Fitting an antibody to an XRE family regulator

A phenylalanine sits on a helix of our target, a DNA-binding XRE family transcriptional regulator from Convivina, where both chains of an antibody Fv meet it. The heavy chain leans against it and extends over nearby strands, while the light chain hydrogen-bonds to its backbone and faces the helix's arginines. Every structure and effect here is a computer prediction, unconfirmed by experiment.

Target sequence: MTFGSVKDDLRFQAVVVNDGRIEERDQRIYDNFREASNRVRVLTERTGKVWAFTTIKPNQYVNKFKQAREATGLSQEELALKSGVNLKAIRSLEVGKGNAGSYVLSRLSQWLNTPVDVMKGWN

Starting antibody: VH: EVQLVQSGAEVKKPGSSVKVSCKASGGTFSLYYISWVRQAPGQGLEWMGVIFPDSDTPNYAQKFQGRVTITADESTSTAYMELSSLRSEDTAVYYCARGSMTPKPLLFDYWGQGTLVTVSS VL: NFMLTQPHSVSESPGKTVTISCTRSSGSIGGSYVQWYQQRPGSAPTTVIYEDKYRPSGVPDRFSGSIDSSSNSASLTISGLKTEDEADYYCQSSDRSGITWVFGGGTKLTVL

This is the structural model for those sequences.
């Protein structure tokens, strides 16, 4: 399928840049300018820092949900079975396409050894 | 103020290649993209492609895929567009335009002065 | 692939208001940002509206942009027309990614 997809697999991530260096990365990954631009505006207002977005290829980023799962040794399938969270939802979170609500995060918190409040910042 | 300065006009023979440069001056640096747009005499604007210098990744209009190469050199703040296998219908003014990857509006209105490329048989 | 369709020309008297339309052939107009460019004869284009409705610094507030989802179109509105507004105007949008651009065919504005 080609409509809505990024040619050459480009993605966009909000970042704080100081003196040409990325100092902070938002966890969310977008496949379009409109969503990325909106995220940058929200983060700039919320934090008072000047955010921008940068380009990345999907194979060059590591999502915090993925890092946390890998640290436990669970596969995506095992995490889904144990937590009761849909496998597709877990896969979406790990590529930056998800937006998990409090219920989903509370189910994952136990198995990822990570507080809900911390995981809210990953969304 | 940011300025985009393009290389000078060129006259080319059919079948040859042309490489146009676009140097950015002023402003903060690496969170921008460069689009290339051409305009044949008396015609509208036609998008050719874009480059994202931070990932060194271009994307081309389907019409030009295979004939155009867009590159960037961040150390000199210069983007390049090379068009090969030139034909008379490639005669046009070639513009670069810079877009911002930040929310600030001042970075959305920068166009180069244009480079006339004439392909004469 | 999609197209953006603009009227070929529009004209109006100084002091009046003109609206230039930009209709998208496929996909939602609201799914991607719309930009508007002004081009005077012999000059490079300049941006008058970005991201549907915002004006760059230095663009008068009599220039405005809007989106109409029901007609799948964008509009550039210029109120209080001045003779210096006489130019070609192009809309531009993109595929959903924002990376692949498409320009409208352009509209010649004459101020009589």
């Amino acid at each position: 399928m080609t409509f809505g997809s990024v040619k050459d697999d480009l993605r966009f991530q909000a970042v704080v840049v100081n003196d040409g260096r990325i100092e902070e990365r938002d966890q969310r990954i977008y496949d379009n300018f409109r969503e990325a631009s909106n995220r940058v505006r929200v983060l700039t207002e919320r934090t008072g820092k000047v955010w921008a977005f940068t380009t990345i290829k999907p194979n060059q980023y590591v999502n915090k949900f993925k890092q946390a799962r890998e640290a436990t040794g669970l596969s995506q399938e095992e995490l889904a079975l144990k937590s009761g969270v849909n496998l597709k939802a877990i896969r979406s979170l790990e590529v930056g396409k998800g937006n998990a609500g409090s219920y989903v995060l509370s189910r994952l918190s136990q198995w990822l050894n990570t507080p809900v409040d911390v995981m809210k910042g990953w969304n | 103020e940011v300025q985009l300065v393009q290389s000078g006009a060129e006259v080319k023979k059919p079948g040859s290649s042309v490489k146009v440069s676009c140097k950015a001056s002023g402003g903060t640096f690496s969170l921008y993209y460069i689009s290339w747009v051409r305009q044949a005499p008396g015609q509208g604007l036609e998008w050719m492609g874009v480059i994202f210098p931070d990932s060194d990744t271009p994307n081309y209009a389907q019409k030009f895929q295979g004939r155009v190469t867009i590159t960037a050199d961040e150390s000199t703040s210069t983007a390049y567009m090379e068009l090969s296998s030139l034909r008379s219908e490639d005669t046009a003014v070639y513009y670069c335009a810079r877009g911002s990857m930040t929310p600030k509006p001042l970075l959305f209105d920068y166009w180069g002065q244009g480079t006339l490329v004439t392909v004469s048989s | 692939n999609f197209m953006l369709t603009q009227p070929h020309s529009v004209s109006e008297s100084p002091g009046k208001t003109v609206t230039i339309s930009c209709t998208r052939s496929s996909g939602s107009i609201g799914g991607s940002y719309v930009q508007w460019y002004q081009q005077r004869p012999g000059s490079a284009p300049t941006t008058v509206i970005y991201e549907d409705k915002y004006r760059p610094s230095g663009v008068p507030d009599r220039f405005s942009g809007s989106i109409d989802s029901s007609s799948n179109s964008a509009s550039l509105t210029i109120s209080g027309l001045k003779t210096e507004d006489e130019a070609d105007y192009y809309c531009q949008s993109s595929d959903r990614s924002g990376i692949t651009w498409v320009f409208g065919g352009g509209t010649k504005l004459t101020v009589l």

Numbering runs sequentially along each chain, with no antibody scheme, making that phenylalanine target F33. Each variant is built on the running best, initially the starting antibody.

The predicted effect of heavy-chain F52I with light-chain S97L is reduced target engagement. Heavy-chain F52, in CDR-H2, rests against target L10, F33 and T55, while light-chain S97 supplies the backbone bond to target F33. The variant cannot be placed reliably. Isoleucine may cover that patch less well than a ring, though either swap could be responsible.

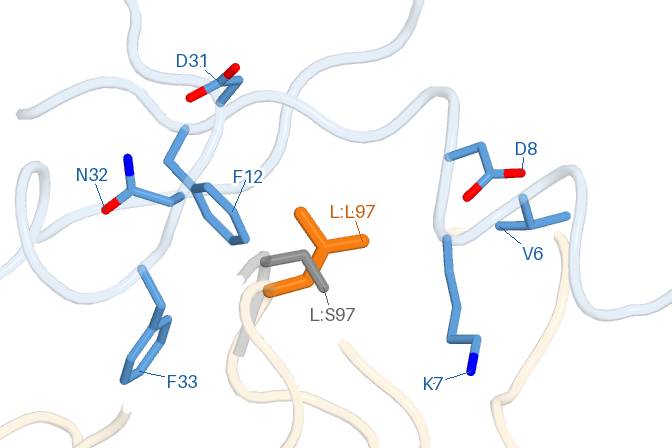
Light-chain S97L near target K7, D31, N32 and F33, with the old side chain gray, the new one orange and target residues blue. Only one of the repeated predictions is pictured each time, with dashes for its possible hydrogen bonds; some don't hold up in repeat predictions, and the text doesn't count them.

The variant with heavy-chain L31D and light-chain Y54F is expected to bind more weakly than the running best. The leucine, in CDR-H1, lies against target V17, whereas the tyrosine only grazes target R41. The new contacts are uncertain, but putting a charge beside a greasy valine is a plausible cost.

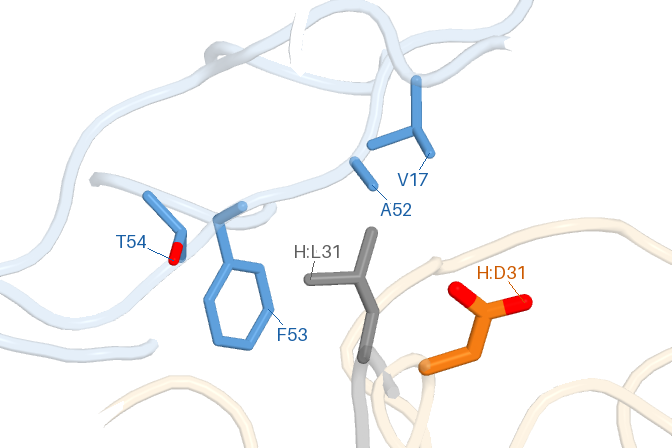
Heavy-chain L31D beside target V17, A52, F53 and T54.

Light-chain G31M, S32Y and I99G together show reduced binding in the model. The first two positions skim target R34, and light-chain I99, in CDR-L3, covers target L10 and F12. No dependable arrangement emerges. Glycine removes that hydrophobic cover, and the larger side chains may crowd the arginine.

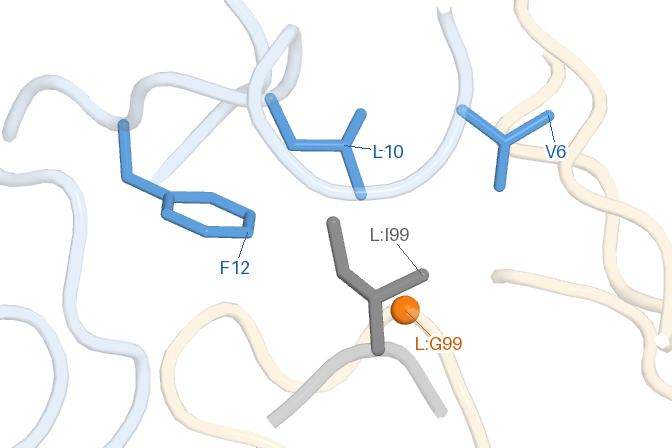
Light-chain I99G beside target V6, L10 and F12.

With heavy-chain P58N and light-chain S97A, predicted engagement is comparable to the running best. Heavy-chain position 58 loses only a faint touch on target D8. The alanine keeps the bond to target F33, which makes sense for a link between backbone atoms. Neither swap is kept, so the starting antibody remains the running best.

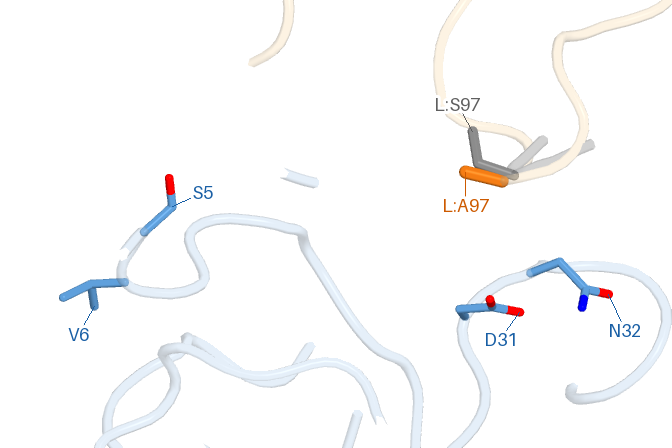
Light-chain S97A near target S5, V6, D31 and N32.

The heavy-chain L31I and T102S variant is expected to bind more strongly. Isoleucine keeps the contact with target V17 and adds target T54. Serine, in CDR-H3, stays against target A52 and gains a hydrogen bond to the backbone of target W51, while neighboring heavy-chain M101 now reaches target F12. Shedding threonine's methyl group may let the loop settle against the strand, although the credit cannot be divided. Both swaps carry forward.

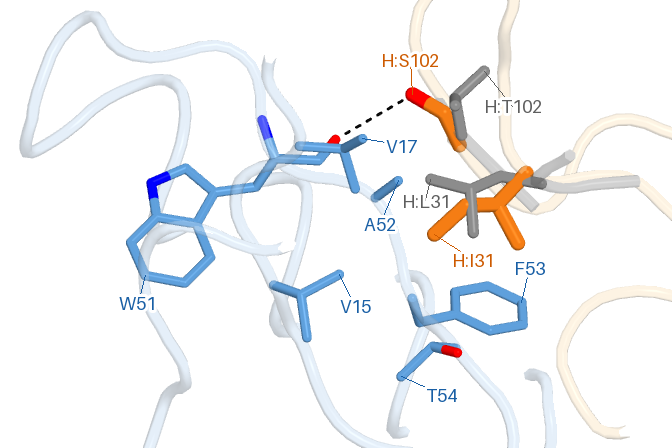
Heavy-chain L31I and T102S with target V17, W51, A52 and T54.

Heavy-chain Y33A, F52M and S102T show greatly reduced computed binding. These swaps remove aromatic rings that press on target F33 and undo the serine that bonds to target W51. The variant finds no convincing position. Stripping the rings from around the target phenylalanine is a likely cause, but the reversal may contribute.

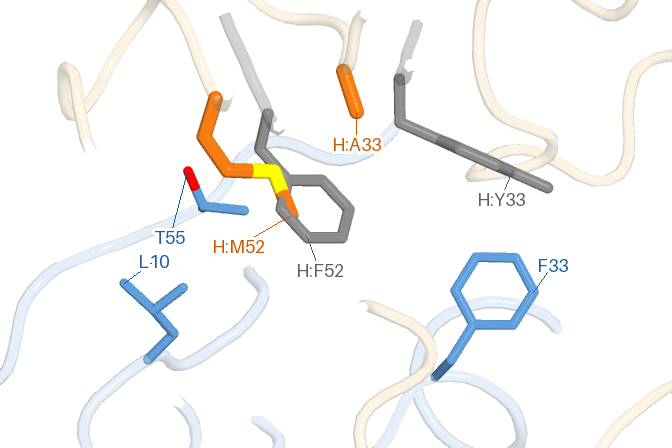
Heavy-chain F52M and Y33A with target L10, F33 and T55.

The predicted effect of heavy-chain I31Q and T57V with light-chain Y54R is sharply reduced engagement. Beforehand, the isoleucine meets target V17 and T54, the threonine meets target L10, and the tyrosine brushes target R41. Afterward, the placement is too uncertain to read. Polar glutamine may suit the valine poorly, and the new arginine could repel the target's own.

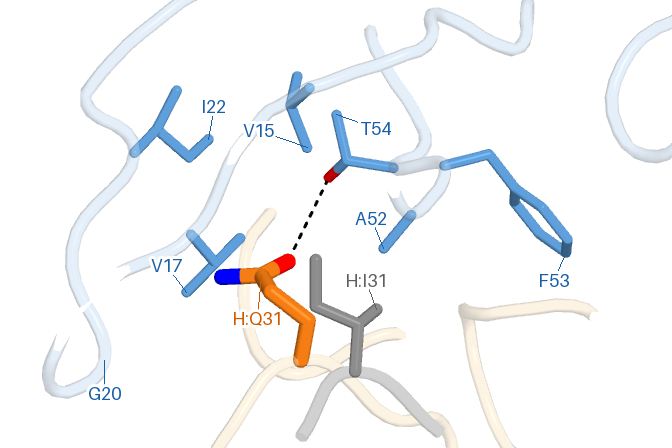
Heavy-chain I31Q among target V15, V17, I22 and T54.

The variant with heavy-chain I31F and light-chain I99F is expected to bind more weakly. The heavy-chain ring keeps target V17 but trades target T54 for A52. The light-chain ring spreads over target K7, L10 and F12, where isoleucine in the running best meets F12. These contacts do not explain the decline, but they show that touching more of the target need not help.

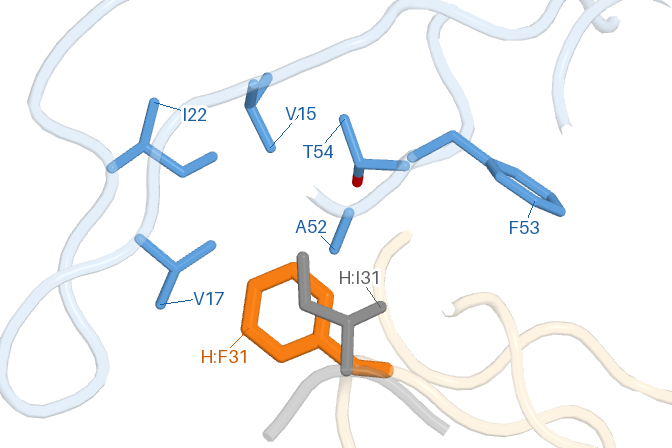
Heavy-chain I31F among target V15, V17, A52 and T54.

Heavy-chain F52R with light-chain G30H shows much poorer binding in the model. The phenylalanine occupies the patch formed by target L10, F33 and T55, and the glycine's backbone hydrogen-bonds to target R34. With no trustworthy structure for the variant, we can only infer that a charge is unwelcome on this mostly oily patch, or that CDR-L1 needs glycine's flexibility.

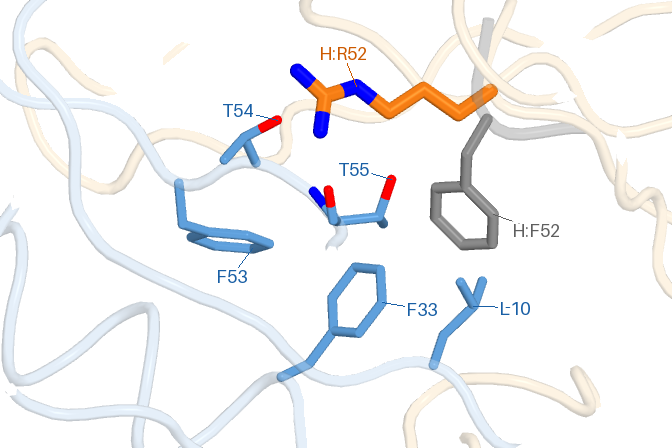
Heavy-chain F52R, laid onto the earlier design's pose, with target L10, F33 and T55.

For heavy-chain F52H with light-chain S32I, predicted engagement falls far below the running best. Histidine offers the same patch a smaller, more polar ring, and isoleucine adds bulk where serine just reaches target R34. The new contacts are again unresolved. A ring alone may be insufficient without phenylalanine's hydrophobicity, though crowding in the light chain could also explain the result.

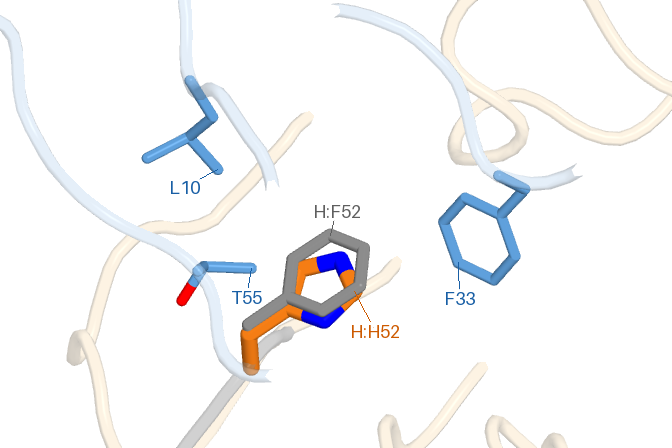
Heavy-chain F52H, laid onto the earlier design's pose, beside target L10, F33 and T55.

The heavy-chain M101Q and light-chain G30Q variant is expected to show weaker binding. The methionine lies along target F12, F53 and T54 and pairs its backbone with that of F53, while the glycine bonds to target R34. The model cannot settle on a placement. Glutamine has roughly methionine's length, so polarity may be the trouble, as may losing the glycine again.

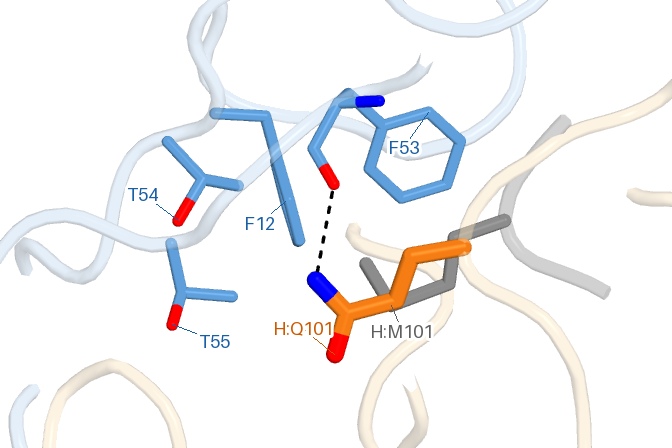
Heavy-chain M101Q with target F12, F53, T54 and T55.

Heavy-chain F29K and S102L show reduced computed binding. Lysine, like the phenylalanine before it, hardly reaches target G20. Leucine still meets target A52 but has no hydroxyl to offer the backbone of target W51. Losing that bond probably matters, and a new contact between heavy-chain P103 and target V50 does not rescue the variant.

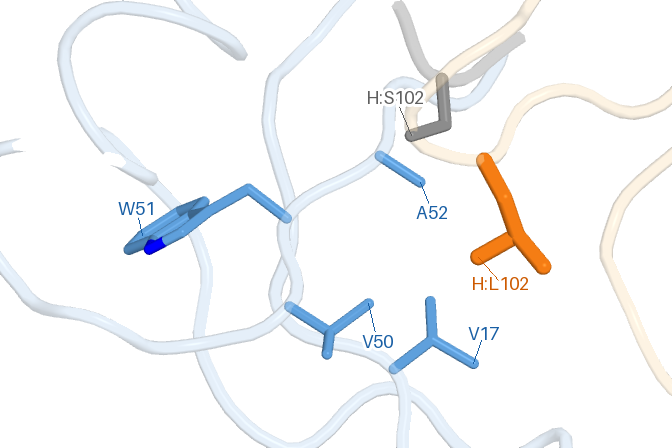
Heavy-chain S102L with target V17, V50, W51 and A52.

The predicted effect of heavy-chain P103A and D109E is greatly improved engagement. Proline sits against target V40, whereas alanine only skims target S37, V40 and R41 along the helix. Neither acid at heavy-chain position 109 holds a lasting contact, and heavy-chain D54 now nestles against target T55. Removing proline's rigid ring may let CDR-H3 seat better, but the contacts do not explain so large a gain. Both swaps join the running best.

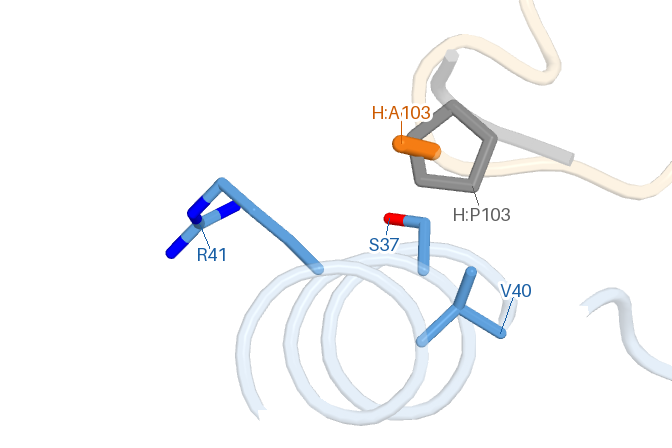
Heavy-chain P103A beside target S37, V40 and R41.

The variant with heavy-chain F29Q and F108L plus light-chain S32G is expected to bind more strongly. In the running best, heavy-chain F29 now rests on target V17 and G20, contacts that glutamine gives up. Heavy-chain position 108 has no consistent target contact either way, and light-chain position 32 still grazes target R34. Elsewhere, heavy-chain T57 gains target V6, and heavy-chain M101 and light-chain I99 both reach target F33, while heavy-chain D54 loses its snug fit against target T55. This suggests an indirect shift in how the loops sit. All three swaps are kept.

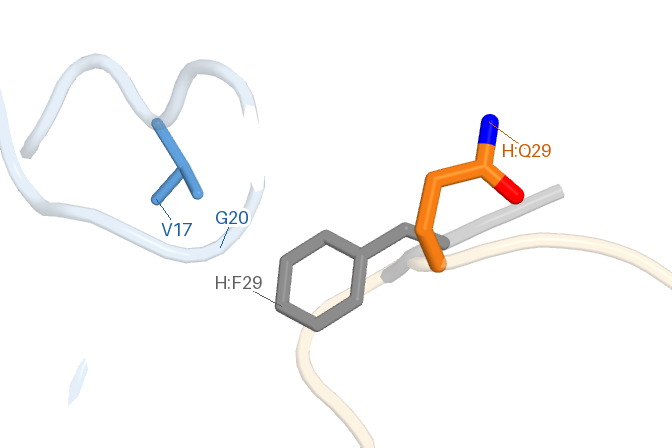
Heavy-chain F29Q near target V17 and G20.

That variant is the overall best, carrying heavy-chain F29Q, L31I, T102S, P103A, F108L and D109E with light-chain S32G. It is predicted to bind far better than the start, although its modelled interface is only moderately confident.

Final antibody: VH: EVQLVQSGAEVKKPGSSVKVSCKASGGTQSIYYISWVRQAPGQGLEWMGVIFPDSDTPNYAQKFQGRVTITADESTSTAYMELSSLRSEDTAVYYCARGSMSAKPLLLEYWGQGTLVTVSS VL: NFMLTQPHSVSESPGKTVTISCTRSSGSIGGGYVQWYQQRPGSAPTTVIYEDKYRPSGVPDRFSGSIDSSSNSASLTISGLKTEDEADYYCQSSDRSGITWVFGGGTKLTVL

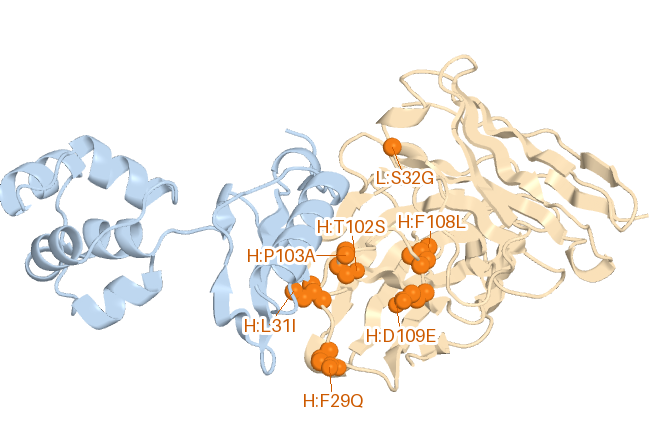
The whole final complex, with the target pale blue, the antibody pale orange and side chains that differ from the start as orange spheres.

So what does this target want? The predictions favor a hydrophobic enclosure for target F33, built from aromatic heavy-chain Y33 and F52, nonpolar heavy-chain M101, P105 and L106, and light-chain I99. Along the strands, they favor a medium-sized, branched hydrophobe at heavy-chain 31 and a small hydroxyl side chain at heavy-chain 102, with heavy-chain D54 and S55 hydrogen-bonding to target T55. Facing the helix, the best design uses small residues: heavy-chain A103 and light-chain G30 bond through their backbones to target R41 and R34, respectively. Light-chain 97 keeps its backbone bond as either serine or alanine, and light-chain D95 and R96 form salt bridges with target K7 and D31.

Because the swaps come in groups, each preference is an inference. With that caution, the predictions argue against replacing heavy-chain F52 or light-chain G30, putting polar side chains at heavy-chain 31 or 101, and adding bulk at heavy-chain 31, heavy-chain 102 or light-chain 32.